Client: The target is the bacterial large ribosomal subunit protein uL22.

Its sequence is: MSQFNAYHKNARISAQKVRLVADLVRGMFADEALDTLKYQPQRGARMLEKVIKSAVGNAQDPDQNSGRSHRIEELVITDVRVDGGPMFKRIQPRARGMAFMIKKRSSHIRVGLTHIENV

The starting minibinder is: SDEELIEALVAFYAESMSVLADLVVEGELERTGSPESARAIGEEFRASAAKRGVRSKERLEKGFAKRQ

This is the structural model for those sequences.
Amino acid sequence: MSQFNAYHKNARISAQKVRLVADLVRGMFADEALDTLKYQPQRGARMLEKVIKSAVGNAQDPDQNSGRSHRIEELVITDVRVDGGPMFKRIQPRARGMAFMIKKRSSHIRVGLTHIENV
Amino acid sequence: SDEELIEALVAFYAESMSVLADLVVEGELERTGSPESARAIGEEFRASAAKRGVRSKERLEKGFAKRQ
């Protein structure tokens, strides 16, 4: 079980697109993963980056950690889960008053960090 | 053993960085249309990843030595 967690529900991206990068950073130190993701052009990399930063923020918040602020260099990504979220439909107007239905996928992104001494 | 786990993580890191480097090169080429720009950012990424990889192995060794 990961010590420090963050979630992004209803991300406007398919789970498949996020999993592409999520699988590649599992097991890395959090700072290493962030340094790596900044080079990646995919929108999923940006979303994963935000969730990792949120989890790091939780690990560094003394109010949540009995006055402690854990160092980012000691945090390992031990849990990255990407689940399919609701699909929603949008109506896209077209010429001559025509409207078409398009489908948009969503996902739920969970990142868990654990201090290296507890891995 | 811890040694086996560290080596597996180091190997996985190397494989992940190779895939990610290809994605960086492909993305830059698509964005700019410049093979030279794509090669340059790929080289920068690989150099950065190699430097971080050495530190990451050392950090794993130190951290696992402290585990209970």

Consultant: Every structure and binding outcome here is a computer prediction, and none has been measured.

Client: The first design makes the change L20F in the binder's first helix. What does it do?

Consultant: The leucine rests against target L24 and Q40, with a backbone hydrogen bond to Q40. With phenylalanine, the modelled interaction gets stronger, so this becomes the running best. The ring touches both residues and also reaches target V21, V25, T36 and L37, probably filling a largely hydrophobic pocket more completely.

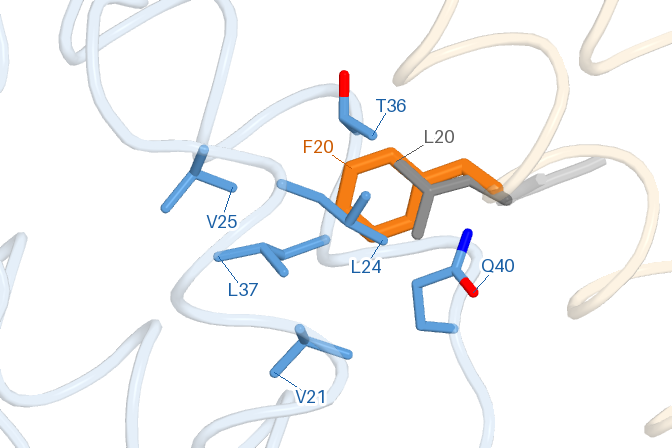
L20F, with the old side chain gray, the new one orange, and target V21, L24, V25, T36, L37 and Q40 blue. The close-ups each come from a single predicted structure, whose polar contacts are dashed; the text counts only contacts that most of the models share.

Client: With F20 kept, what about R52S in the second helix?

Consultant: The arginine lies against target E32 and D35, forming a salt bridge to E32 and a hydrogen bond to T36. Predicted binding stays about level, and the running best stands. Serine only grazes E32, which suggests that the arginine's polar contacts bring little net benefit.

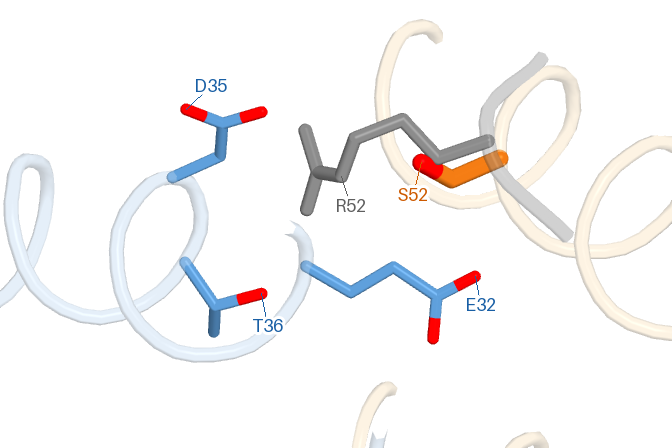
R52S beside target E32, D35 and T36.

Client: And S16A?

Consultant: This first-helix serine touches target L24 and hydrogen-bonds to its backbone. The modelled interaction is essentially unchanged, so serine stays. Alanine loses the bond but still meets L24, so a snug fit may matter more than the hydroxyl.

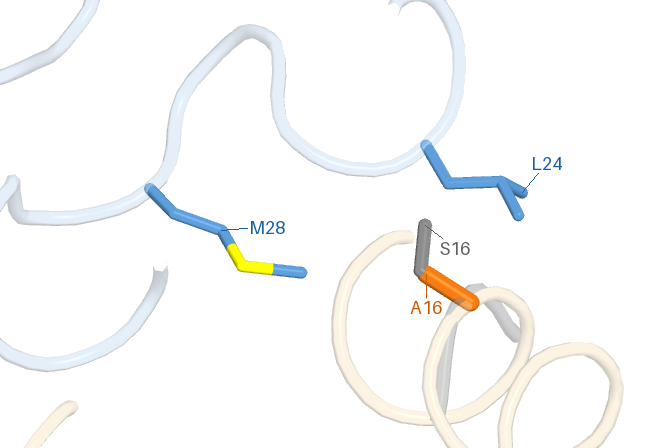
S16A near target L24 and M28.

Client: How does V19W fare?

Consultant: The valine, a turn further along, also leans on target L24. Tryptophan is expected to hurt badly. It contacts target L20 instead, perhaps because its large ring cannot fit where the valine sits.

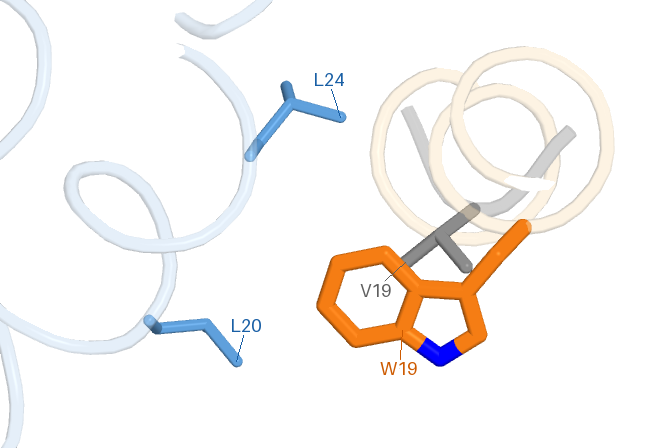
V19W with target L20 and L24.

Client: Back at binder position 16, what does S16Y do?

Consultant: It replaces the serine bonded to target L24's backbone, and the modelled interaction gets much weaker. Tyrosine still touches L24, but binder Y13 loses target M28, and binder F20 loses target V21 and L37 despite gaining a backbone hydrogen bond to Q40. The added bulk probably unseats the helix.

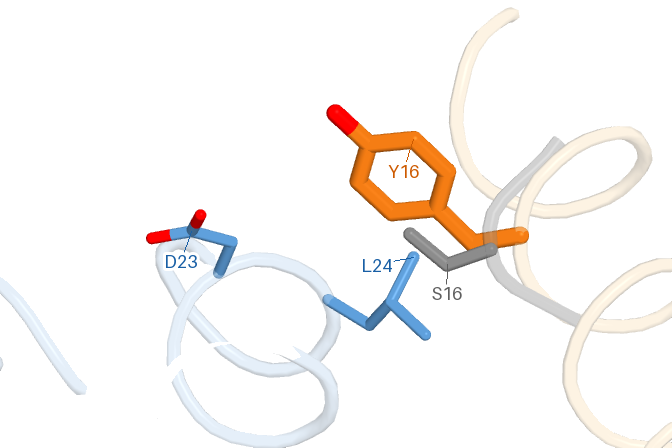
S16Y next to target D23 and L24.

Client: What about S48F?

Consultant: This second-helix serine only brushes target Y39. The change is expected to help, and it joins L20F in the running best. The ring lies against target D35, T36 and Y39, apparently covering surface that serine leaves open. Nearby, binder R52 trades its hydrogen bond to T36 for salt bridges with target D31 and D35.

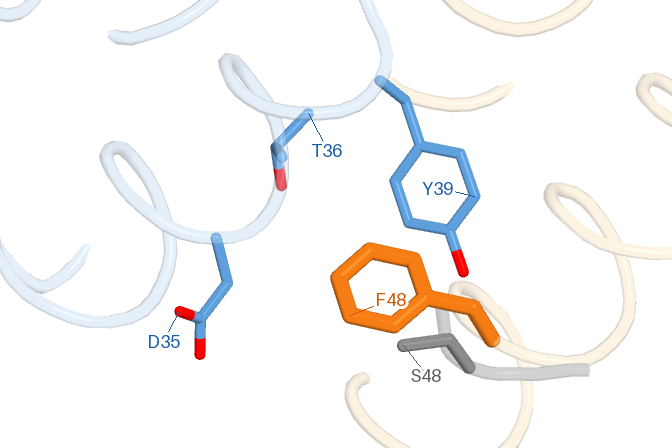
S48F with target D35, T36 and Y39.

Client: What happens with G27T in the binder's first helix?

Consultant: The glycine makes only glancing contact with target P41. Threonine weakens the modelled interaction and is left out. It touches target Q40 and P41 and hydrogen-bonds to Q40, as does the backbone of binder L23. However, binder F20 loses target V25, so the new contacts may come at the pocket's expense.

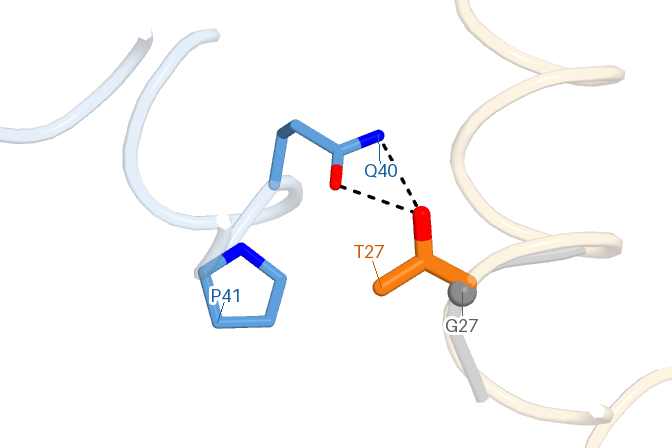
Binder G27T beside target Q40 and P41.

Client: And F12R, earlier in that helix?

Consultant: The phenylalanine sits against target L24. Here the modelled interaction strengthens, and the running best now carries F12R alongside L20F and S48F. Arginine lies along target R26 and hydrogen-bonds to the backbones of D23 and R26. Backbone carbonyls are good partners for arginine, and these bonds plausibly outweigh repulsion from R26's positive charge.

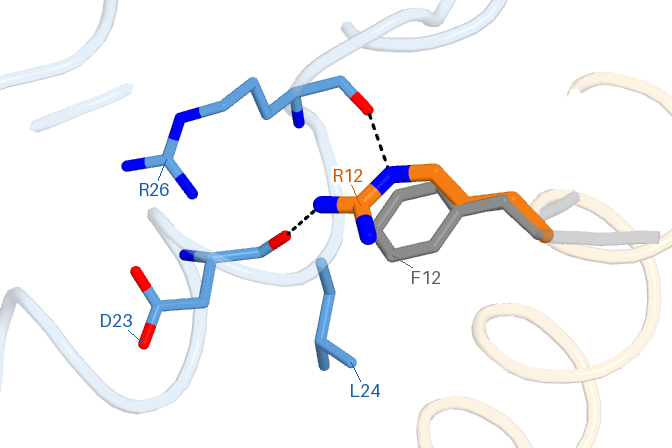
F12R among target D23, L24 and R26.

Client: What does L9M do to that design?

Consultant: The leucine scarcely reaches target G27, in a loop. The change makes no appreciable difference to predicted binding and is not kept. Methionine meets that glycine more fully, while binder R12 stops resting against target R26, so gain and loss may cancel.

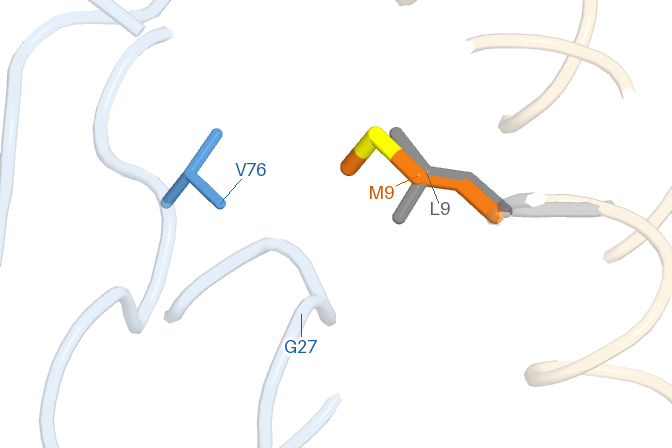
L9M near target G27 and V76.

Client: How about E44Y?

Consultant: This second-helix glutamate lies against target Y39. Putting tyrosine there is expected to hurt. It keeps that contact, but binder I41 loses Y39, binder M17 loses target M28, and binder F20 loses its backbone bond to target Q40. The ring may crowd an already occupied spot and shift its neighbours.

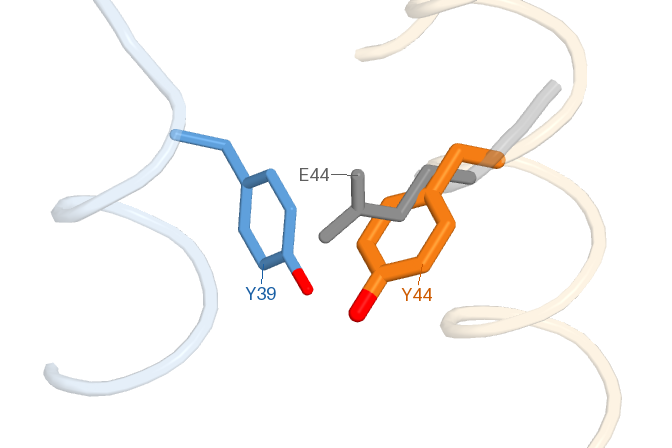
E44Y beside target Y39.

Client: What comes of F20K?

Consultant: The phenylalanine occupies the pocket formed by target V21, L24, V25, T36, L37 and Q40. With lysine, the modelled interaction is far weaker. The binder can no longer be placed reliably, so its new contacts are unknown. A likely cause is the cost of burying a charge among hydrophobic side chains.

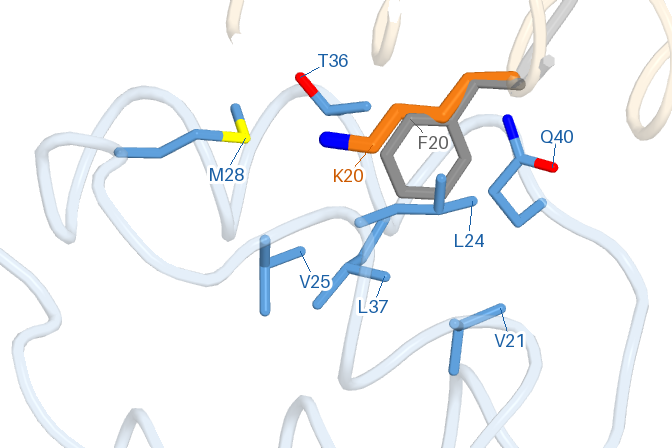
F20K laid onto the earlier design's pose, with target V21, L24, V25, M28, T36, L37 and Q40.

Client: And R52A, now that F48 is present?

Consultant: In the running best, the arginine forms salt bridges with target D31 and D35, bonds to D31's backbone and touches E32. Predicted binding holds roughly steady, and arginine is retained. Alanine hardly reaches E32, but binder R59 gains a salt bridge there, which may compensate. Again, R52 looks dispensable.

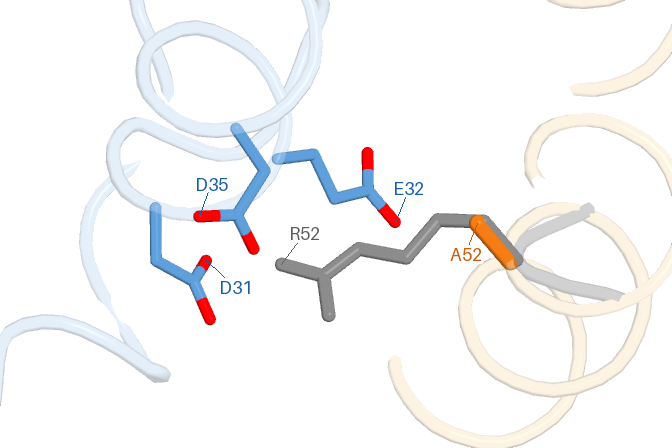
R52A with target D31, E32 and D35.

Client: Near the binder's C-terminus, what does K66Y do?

Consultant: The lysine pairs with target E74 and rests on E117, though it is close to the positive charge of target R71. The modelled interaction gets weaker with this change. Tyrosine only skims E117, and losing the salt bridge probably costs more than relieving the repulsion gains.

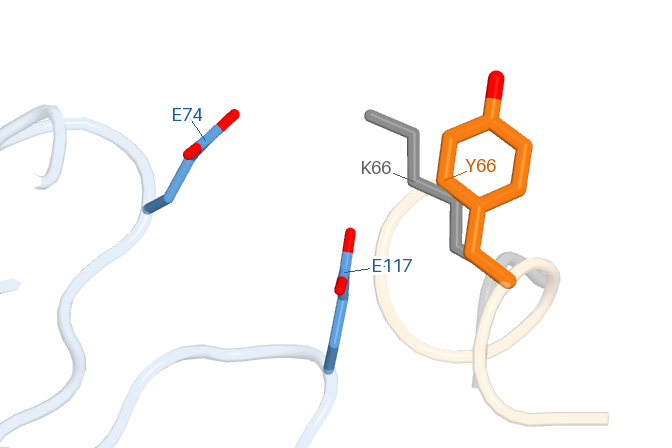
K66Y near target E74 and E117.

Client: What about F48L?

Consultant: The ring spans target D35, T36 and Y39. Swapping it for leucine is expected to hurt, so F48 stays. Leucine reaches only Y39, suggesting that this position needs breadth as well as hydrophobicity.

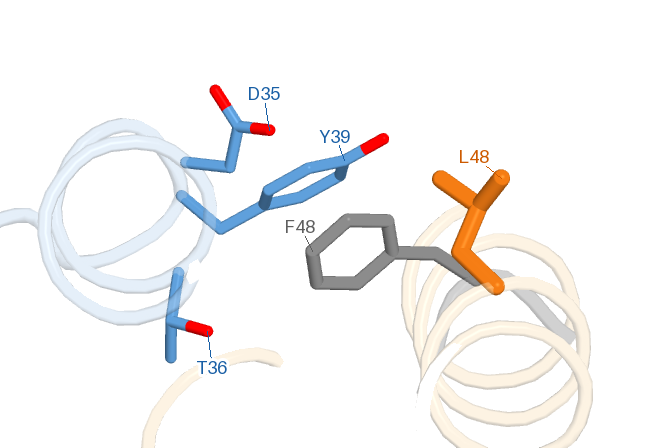
F48L against target D35, T36 and Y39.

Client: How does R59V compare?

Consultant: This second-helix arginine lies along target F29 and E73, forms a salt bridge with D31 and hydrogen-bonds to E73's backbone. Valine weakens the modelled interaction sharply. Only the F29 contact survives, and binder F20 also loses its backbone bond to target Q40. Both the reach and the charge of arginine seem to matter here.

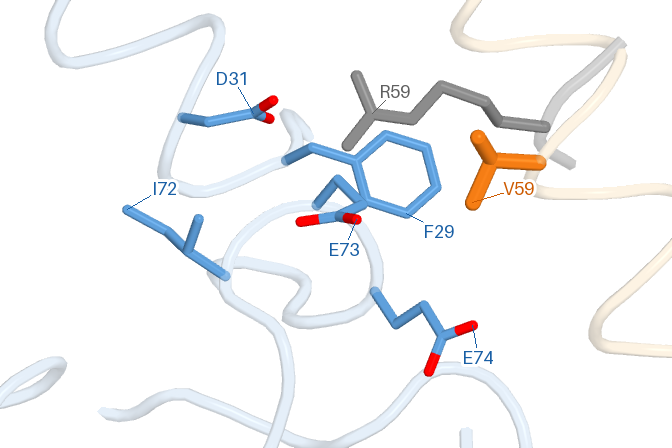
R59V among target F29, D31, I72, E73 and E74.

Client: And R52Y?

Consultant: The arginine, as before, engages target D31, E32 and D35. This time the modelled interaction gets weaker. Tyrosine touches E32 and D35 and hydrogen-bonds to D35, but the salt bridges go, and binder M17 loses target M28. Alanine has those losses too at no predicted cost, so they do not explain the result. A bulky ring may simply suit this acidic patch poorly.

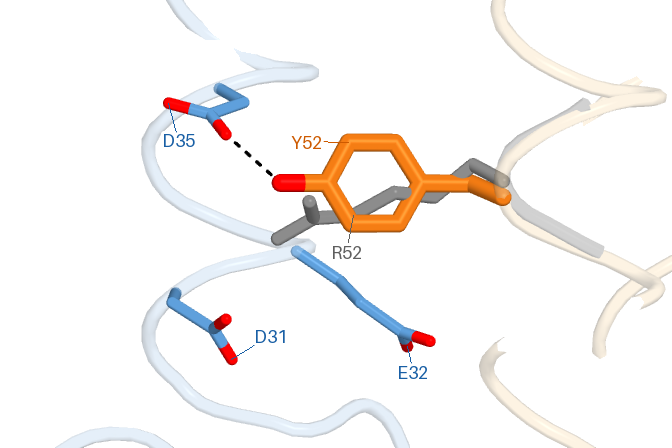
R52Y beside target D31, E32 and D35.

Client: Which design is best overall?

Consultant: The one combining L20F, S48F and F12R. Its modelled interaction is much stronger than the starting design's, and its interface is predicted with confidence.

Its sequence is: SDEELIEALVARYAESMSVFADLVVEGELERTGSPESARAIGEEFRAFAAKRGVRSKERLEKGFAKRQ

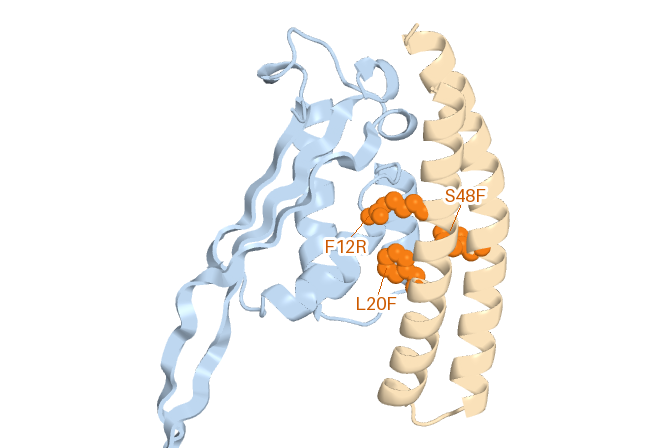
The whole final complex, with the target pale blue, the binder pale orange, and the changed side chains R12, F20 and F48 as orange spheres.

Client: So what does this target want from a binder?

Consultant: The predictions favor an interface built around aromatic rings: binder F20 in the pocket lined by target V21, L24, V25 and L37, and binder F48 across target D35, T36 and Y39. Around them, they favor long, positively charged side chains with specific partners. Binder R12 reaches the target backbone at D23 and R26, binder R59 engages target D31 and E73, and binder K66 pairs with target E74.

On the binder, they also favor a small residue at 16, valine over tryptophan at 19, and glycine over threonine at 27. Position 9 accepts leucine or methionine, and 52 accepts arginine, serine or alanine. The changes expected to hurt most are a charge at 20, bulky rings at 16 or 19, and a short hydrophobic residue at 59. The predictions also argue against tyrosine at 44, 52 or 66.